# Reading an antibody interface with an archaeal phosphotyrosine phosphatase domain

The target, an archaeal phosphotyrosine protein phosphatase I domain-containing protein: MNILFVCKWNRFRSKVAEAIFNKINKNPRYKAQSCGFLPGLEISRDIIKAAKESGFPISKKQQGIDFKLLMWSDIIVIVADDIPKEMFERIHQINSKKVIFLGIKDVFGADTEKRKNTIKLIKENMEQLIGKI

The starting antibody Fv: VH: DVQLQESGPSLVKPSQTLSLTCSVTGDSKSYFFFSWIRKFPGNRLEYMGYVLFFGVSEYNPSLKSRISITRDTSKNQYYLDLNSVTTEDTATYYCANGYLAYWGQGTLVTVSA VL: DIVLTQSPATLSVTPGNSVSLSCRASQSIDYSLHWYQQKSHESPRLLIKAAYTRNSGIPSRFSGSGSGTDFTLSINSVETEDFGMYFCQQDKKLPYTFGGGTKLEIK

In silico complex, binder last:
Amino acid sequence: MNILFVCKWNRFRSKVAEAIFNKINKNPRYKAQSCGFLPGLEISRDIIKAAKESGFPISKKQQGIDFKLLMWSDIIVIVADDIPKEMFERIHQINSKKVIFLGIKDVFGADTEKRKNTIKLIKENMEQLIGKI
Amino acid sequence: DVQLQESGPSLVKPSQTLSLTCSVTGDSKSYFFFSWIRKFPGNRLEYMGYVLFFGVSEYNPSLKSRISITRDTSKNQYYLDLNSVTTEDTATYYCANGYLAYWGQGTLVTVSA
Amino acid sequence: DIVLTQSPATLSVTPGNSVSLSCRASQSIDYSLHWYQQKSHESPRLLIKAAYTRNSGIPSRFSGSGSGTDFTLSINSVETEDFGMYFCQQDKKLPYTFGGGTKLEIK
């Protein structure tokens, strides 16, 4: 069972979701990856610091959403609030994929406390996700 | 990089269907969706809609039942059909990748009797 | 639809001086605003992504700022090649929309 976490840039929200899921998931049948809707924003030192201090260190690897990732996935989790839902709602009708929307806002700038609060929100959503699958 | 080129008629009569082709070269198979945009006289830009690489399309509500955006993966081409055109559809038409970083050169289409 | 209002409509500047262009959204779009340049007889060129990130190959004299509803494109020490149209564009919600543009012209 393959889970794809999607945010806009694959620099924060989806990276953190993948890291949290991998740390708290105990079922070896589930595998996770993350990607961005639009490539092009780098993972800043602030993001890496906030993730590490929250206990969920992330890698610097980034990738854009593409055909191979979509075909690999069984469950698509749209972490972000800034991706058009319409683009993903029809995917499950055509490809029988489950799509989940979390609607989590991005954090810009060097606001470490806001980033940590967002990481906590993502963690809560990952705990709920694991309870349902 | 991806390169895009629009082609089609430069003159269309009112009530006819405007049909354009976007030919794409480069790493286009990786992009999630492709878009059509038009620029009216007076520099107003309008996003017309997109087609996903699965062939699913969504359109600007202002164009509703008049528009069709489709693709042919074997030819790496994307198509715009706009039905029942009027002189108000006179514009320069662009295709672009989904995040609008790569645009074609544009093609001017005049709708005139 | 989210309306983007650009001001001024026309901005006249002597090369070497600095300018700021405004884009205001009818509702909050957070950082989902992008800036384009379009010169005569050319297609639009992406300058700034996500309100403040320069696209690859864009000179450092271009910078963006703002969030929510109020956004600014700044050009420090305008060069002769910078004259043309500038558009903002939002991708927070469909349909994506563009501002009406600012024409940057020589004074």

The heavy chain sits on a hydrophobic patch that includes target F37, F67, L70, M87 and I91. The light chain covers loops carrying target K8, D81, P84 and F108. Numbering runs sequentially along each chain, with no antibody scheme.

All structures and binding outcomes here are in silico predictions, not measurements. Each mutant is built on, and compared with, the best design so far, called the parent.

## The light-chain loops and neighboring heavy-chain Y50

Light-chain L94A with Y96K is predicted to impair binding severely. In the parent, these CDR-L3 residues share target P84, with L94 also reaching target E86 and Y96 reaching target M87. Neither new side chain holds a steady contact. Alanine is probably too short, and lysine a poor match for a nonpolar surface.

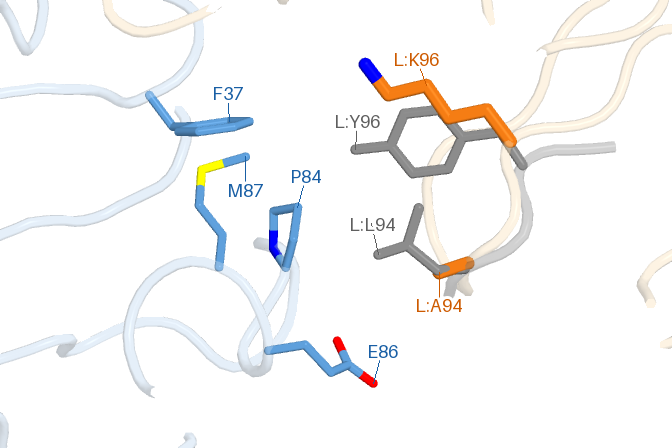
Light-chain L94A and Y96K near target F37, P84, E86 and M87, with old side chains gray, new ones orange and target residues blue. Only one of the repeated predictions is pictured each time, with dashes for its possible hydrogen bonds; only those that persist from model to model count as bonds in the text.

Light-chain Y31R with D91G also underperforms badly in silico. In CDR-L1, arginine still lies against target F108, as tyrosine does. In CDR-L3, glycine trades the salt bridge to target K8 for a backbone hydrogen bond. The salt bridges from light-chain D30 to target K105 and light-chain K92 to target D81 vanish too, suggesting a wider disturbance of the charge network.

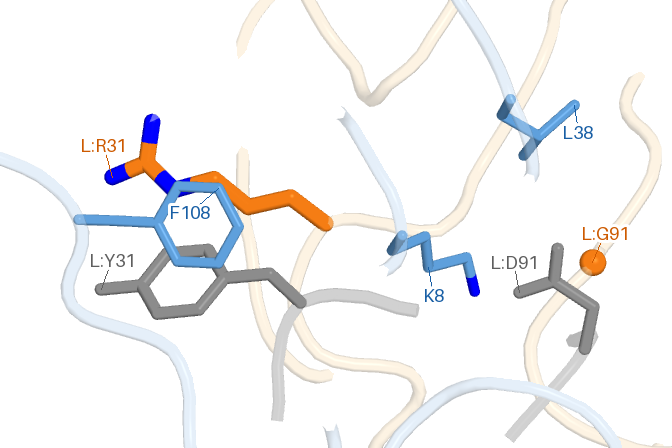
Light-chain Y31R and D91G with target K8, L38 and F108.

Combining heavy-chain Y50K, in CDR-H2, with light-chain Y31M is predicted to impair binding sharply. The new residues keep their respective partners, target M87 and F108, but heavy-chain F32 loses target F88 and light-chain Y96 loses target P84. Flexible side chains may support the surrounding packing less well than rings do.

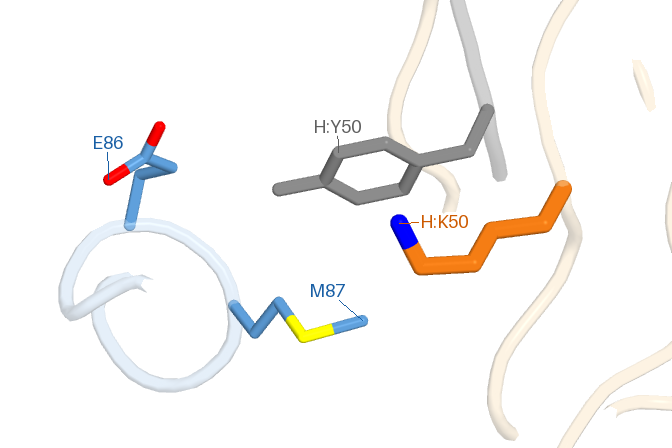
Heavy-chain Y50K beside target E86 and M87.

Heavy-chain Y50I plus light-chain D91G underperforms by a wide margin in silico. The replacements remove a ring from target M87 and a negative charge from target K8. The mutant cannot be placed reliably on the target, so its contacts offer no explanation. Both mutants carrying D91G fare badly, though it never appears alone.

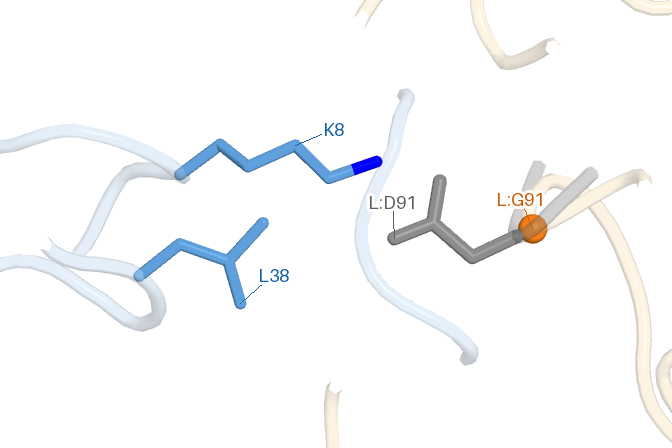
Light-chain D91G with target K8 and L38.

Light-chain D30G with K92V is predicted to impair binding. Glycine relieves the closeness of D30 to the like-charged target D81, but gives up the salt bridge to target K105. Valine loses the lysine's salt bridge to target D81 and its packing on target D82, merely grazing target K8 and P84. The lost attractions plausibly outweigh the relief.

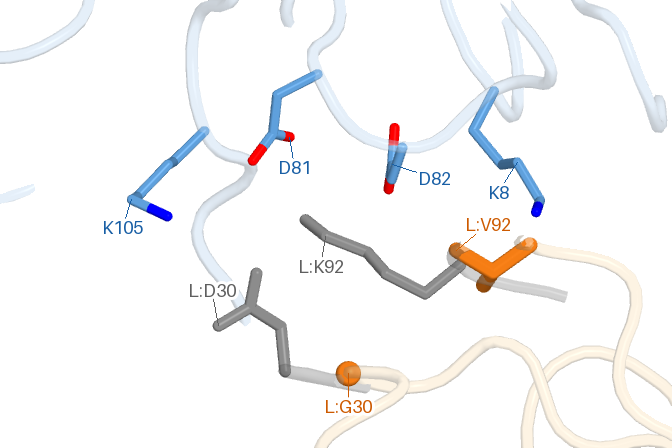
Light-chain D30G and K92V among target K8, D81, D82 and K105.

## The hydrophobic patch and its borders

In silico, heavy-chain Y50D with F54R underperforms the parent heavily. Aspartate hardly reaches target M87. Arginine abandons the CDR-H2 phenylalanine's contacts with target F67 and L70 and only brushes target I94. Charged groups are costly to bury, which may be the trouble on this greasy helical surface.

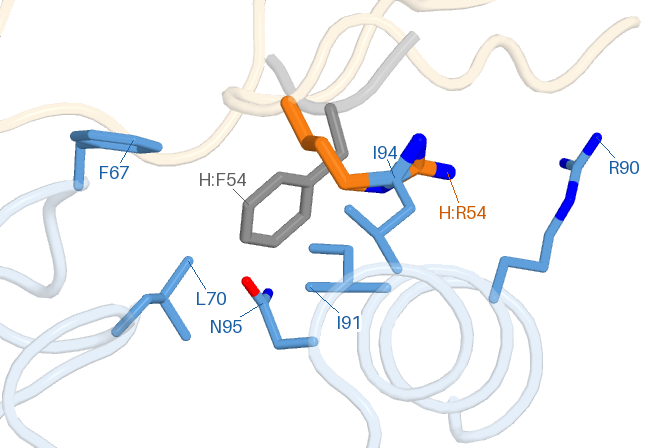
Heavy-chain F54R with target F67, L70, R90, I91, I94 and N95.

A large predicted impairment of binding follows heavy-chain F32L with light-chain Y96V. F32, in CDR-H1, nestles among target F37, I65, L70, M87, F88 and I91, whereas leucine keeps only L70 and M87. Valine lets go of target P84 and M87. Both replacements are hydrophobic, so size and shape seem to matter too.

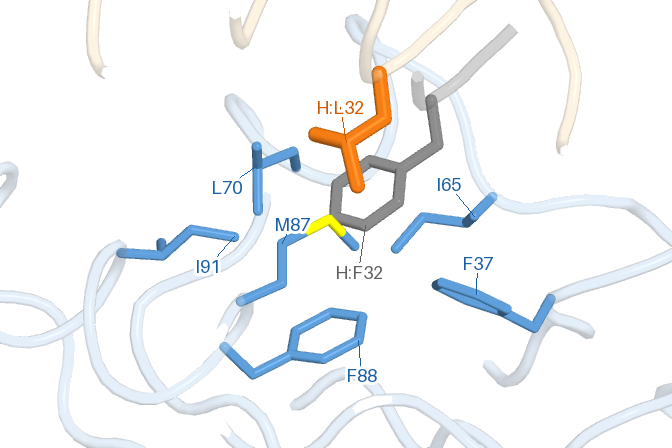
Heavy-chain F32L amid target F37, I65, L70, M87, F88 and I91.

Light-chain Y31V with T53M underperforms in silico. Valine still meets target F108, and the CDR-L2 methionine meets target L41 just as threonine does. Light-chain Y96 slips off target P84, but the contacts otherwise explain little.

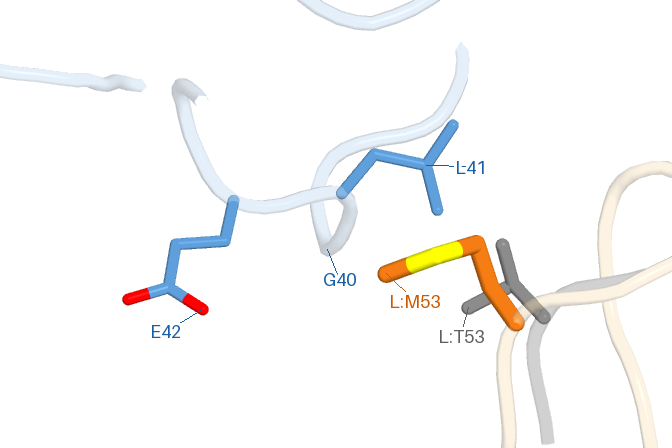
Light-chain T53M beside target G40, L41 and E42.

Heavy-chain F53I with Y99G is predicted to improve binding. F53, in CDR-H2, rests on target D66, F67 and L70, while isoleucine only skims F67. In CDR-H3, glycine nearly gives up the tyrosine's contact with target L38. Meanwhile, light-chain framework residue K49 gains a hydrogen bond to the backbone of target G40, and light-chain A50 leaves target W9. Removing bulk may let the Fv settle differently, though neither replacement can be credited alone. This mutant becomes the parent.

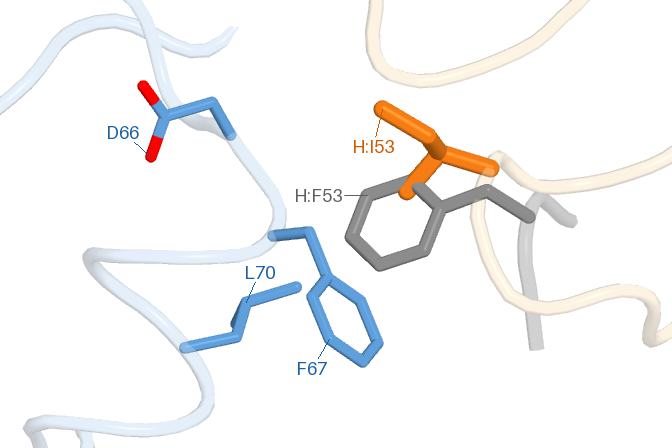
Heavy-chain F53I with target D66, F67 and L70.

Heavy-chain F33K with V56F is predicted to impair binding drastically. In the parent, F33 in CDR-H1 packs against target F37 and M87, and V56 in CDR-H2 lies by target R90. No trustworthy pose emerges for the mutant. A charge in the hydrophobic patch or crowding at its edge could be responsible.

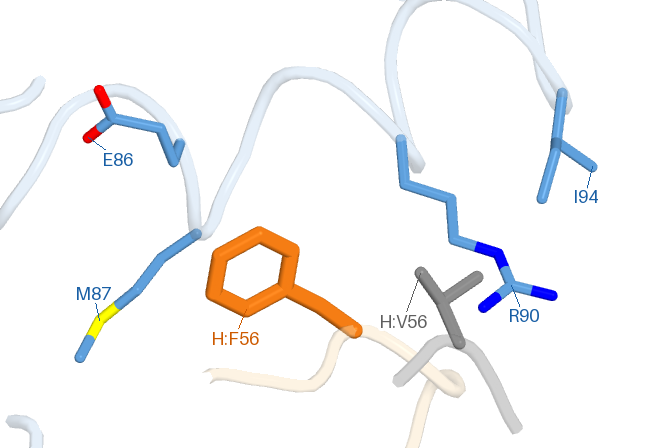
Heavy-chain V56F near target E86, M87, R90 and I94.

## Around target M87, F108 and the acidic loop

Heavy-chain Y50D with light-chain Y52N leaves predicted binding about unchanged, and the parent stays. Aspartate again makes little contact with target M87, and the CDR-L2 asparagine drops the tyrosine's packing on target F108. New contacts from heavy-chain E58 to target E86 and light-chain K49 to target G40 may compensate. Neither tyrosine looks essential here, which casts more suspicion on heavy-chain F54R in the earlier pairing, although that had a different parent.

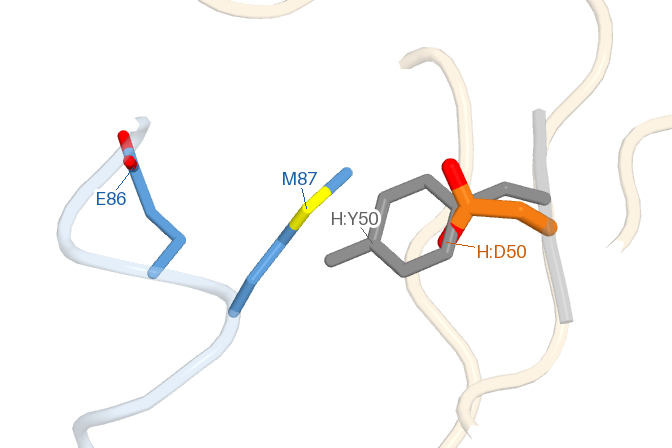
Heavy-chain Y50D beside target E86 and M87.

Heavy-chain F54I with light-chain S32F falls far below the parent in silico. Isoleucine keeps target F67 and I91 but loses L70. In CDR-L1, phenylalanine exchanges serine's hydrogen bond to target K8 for packing against target D81 and D82, acidic neighbors that probably suit it poorly. The light-chain links from D30 to target K105, K49 to target G40 and A50 to target F108 also break.

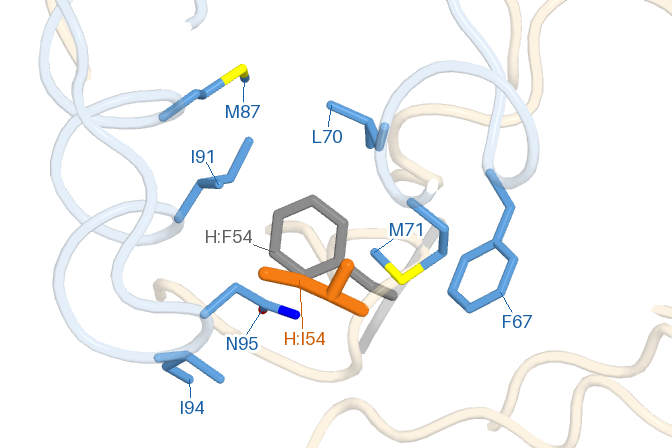
Heavy-chain F54I with target F67, L70, M71, M87, I91, I94 and N95.

Pairing heavy-chain Y50D with light-chain Y31K is predicted to impair binding greatly. Aspartate again barely meets target M87, lysine takes over the contact with target F108, and light-chain K92 loses its packing on target D82. Since Y50D is tolerated alongside Y52N in this same parent, Y31K is the likelier cause. Touching target F108 seems insufficient, and a flat ring may fit it better.

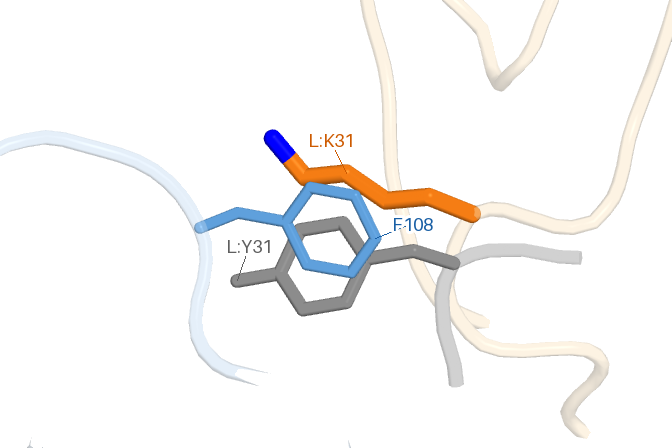
Light-chain Y31K beside target F108.

Light-chain K92R with Y96W outperforms the parent in silico. Arginine keeps the lysine's salt bridge to target D81 and its hydrogen bond to that residue's backbone, and packs on D81 instead of D82. Y96 touches only target P84 in this parent, whereas tryptophan spans target F37, P84 and M87. The broader ring is an appealing explanation, but the replacements are only tested together. Both are kept.

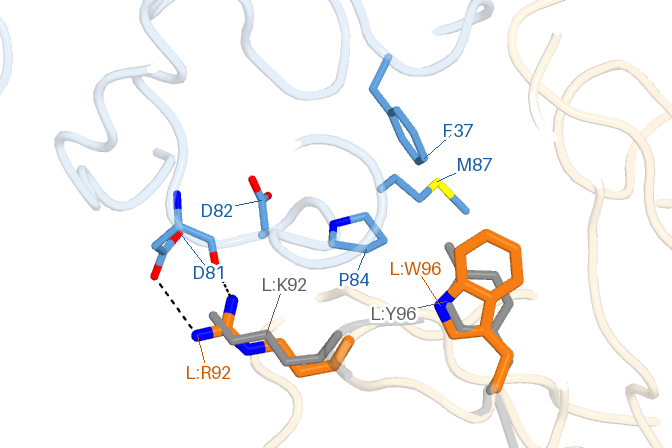
Light-chain K92R and Y96W with target F37, D81, D82, P84 and M87.

## The whole interface

The best design carries heavy-chain F53I and Y99G with light-chain K92R and Y96W: VH: DVQLQESGPSLVKPSQTLSLTCSVTGDSKSYFFFSWIRKFPGNRLEYMGYVLIFGVSEYNPSLKSRISITRDTSKNQYYLDLNSVTTEDTATYYCANGGLAYWGQGTLVTVSA VL: DIVLTQSPATLSVTPGNSVSLSCRASQSIDYSLHWYQQKSHESPRLLIKAAYTRNSGIPSRFSGSGSGTDFTLSINSVETEDFGMYFCQQDRKLPWTFGGGTKLEIK

It far outperforms the starting Fv in silico, with a confidently modelled interface in which heavy-chain I53 now packs against target D66, F67 and L70.

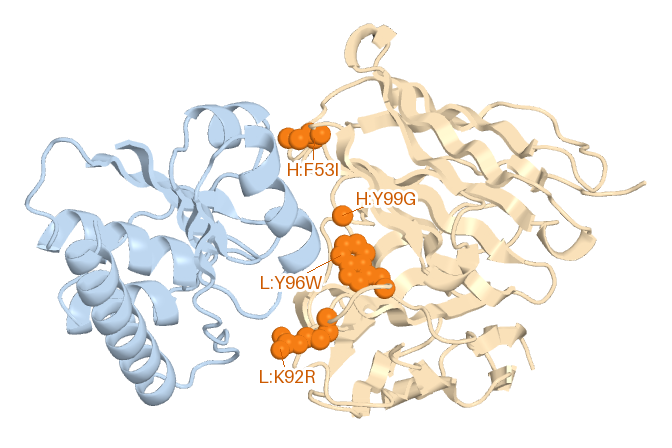
The final complex, with the target pale blue, the binder pale orange and side chains that differ from the start as orange spheres.

Because replacements always come in pairs, preferences at single positions are inferences. On the hydrophobic patch, the predictions favor phenylalanines at heavy-chain 32, 33 and 54, with a large aromatic at light-chain 96 across target F37, P84 and M87. They also favor keeping light-chain L94 by target P84 and light-chain Y31 against target F108.

Around that core, the favored designs match charges. Light-chain D91 and a small, polar S32 face target K8, light-chain D30 faces target K105, and arginine or lysine at light-chain 92 faces target D81. Heavy-chain E58 pairs with target R90 throughout the favored designs, though it is never varied.

Not every ring is needed: smaller residues at heavy-chain 53 and 99 are favored together, and heavy-chain 50 and light-chain 52 can tolerate change. The predictions argue against shrinking or charging the core aromatics, removing the light-chain salt bridges, or adding bulk at light-chain 32 and possibly heavy-chain 56.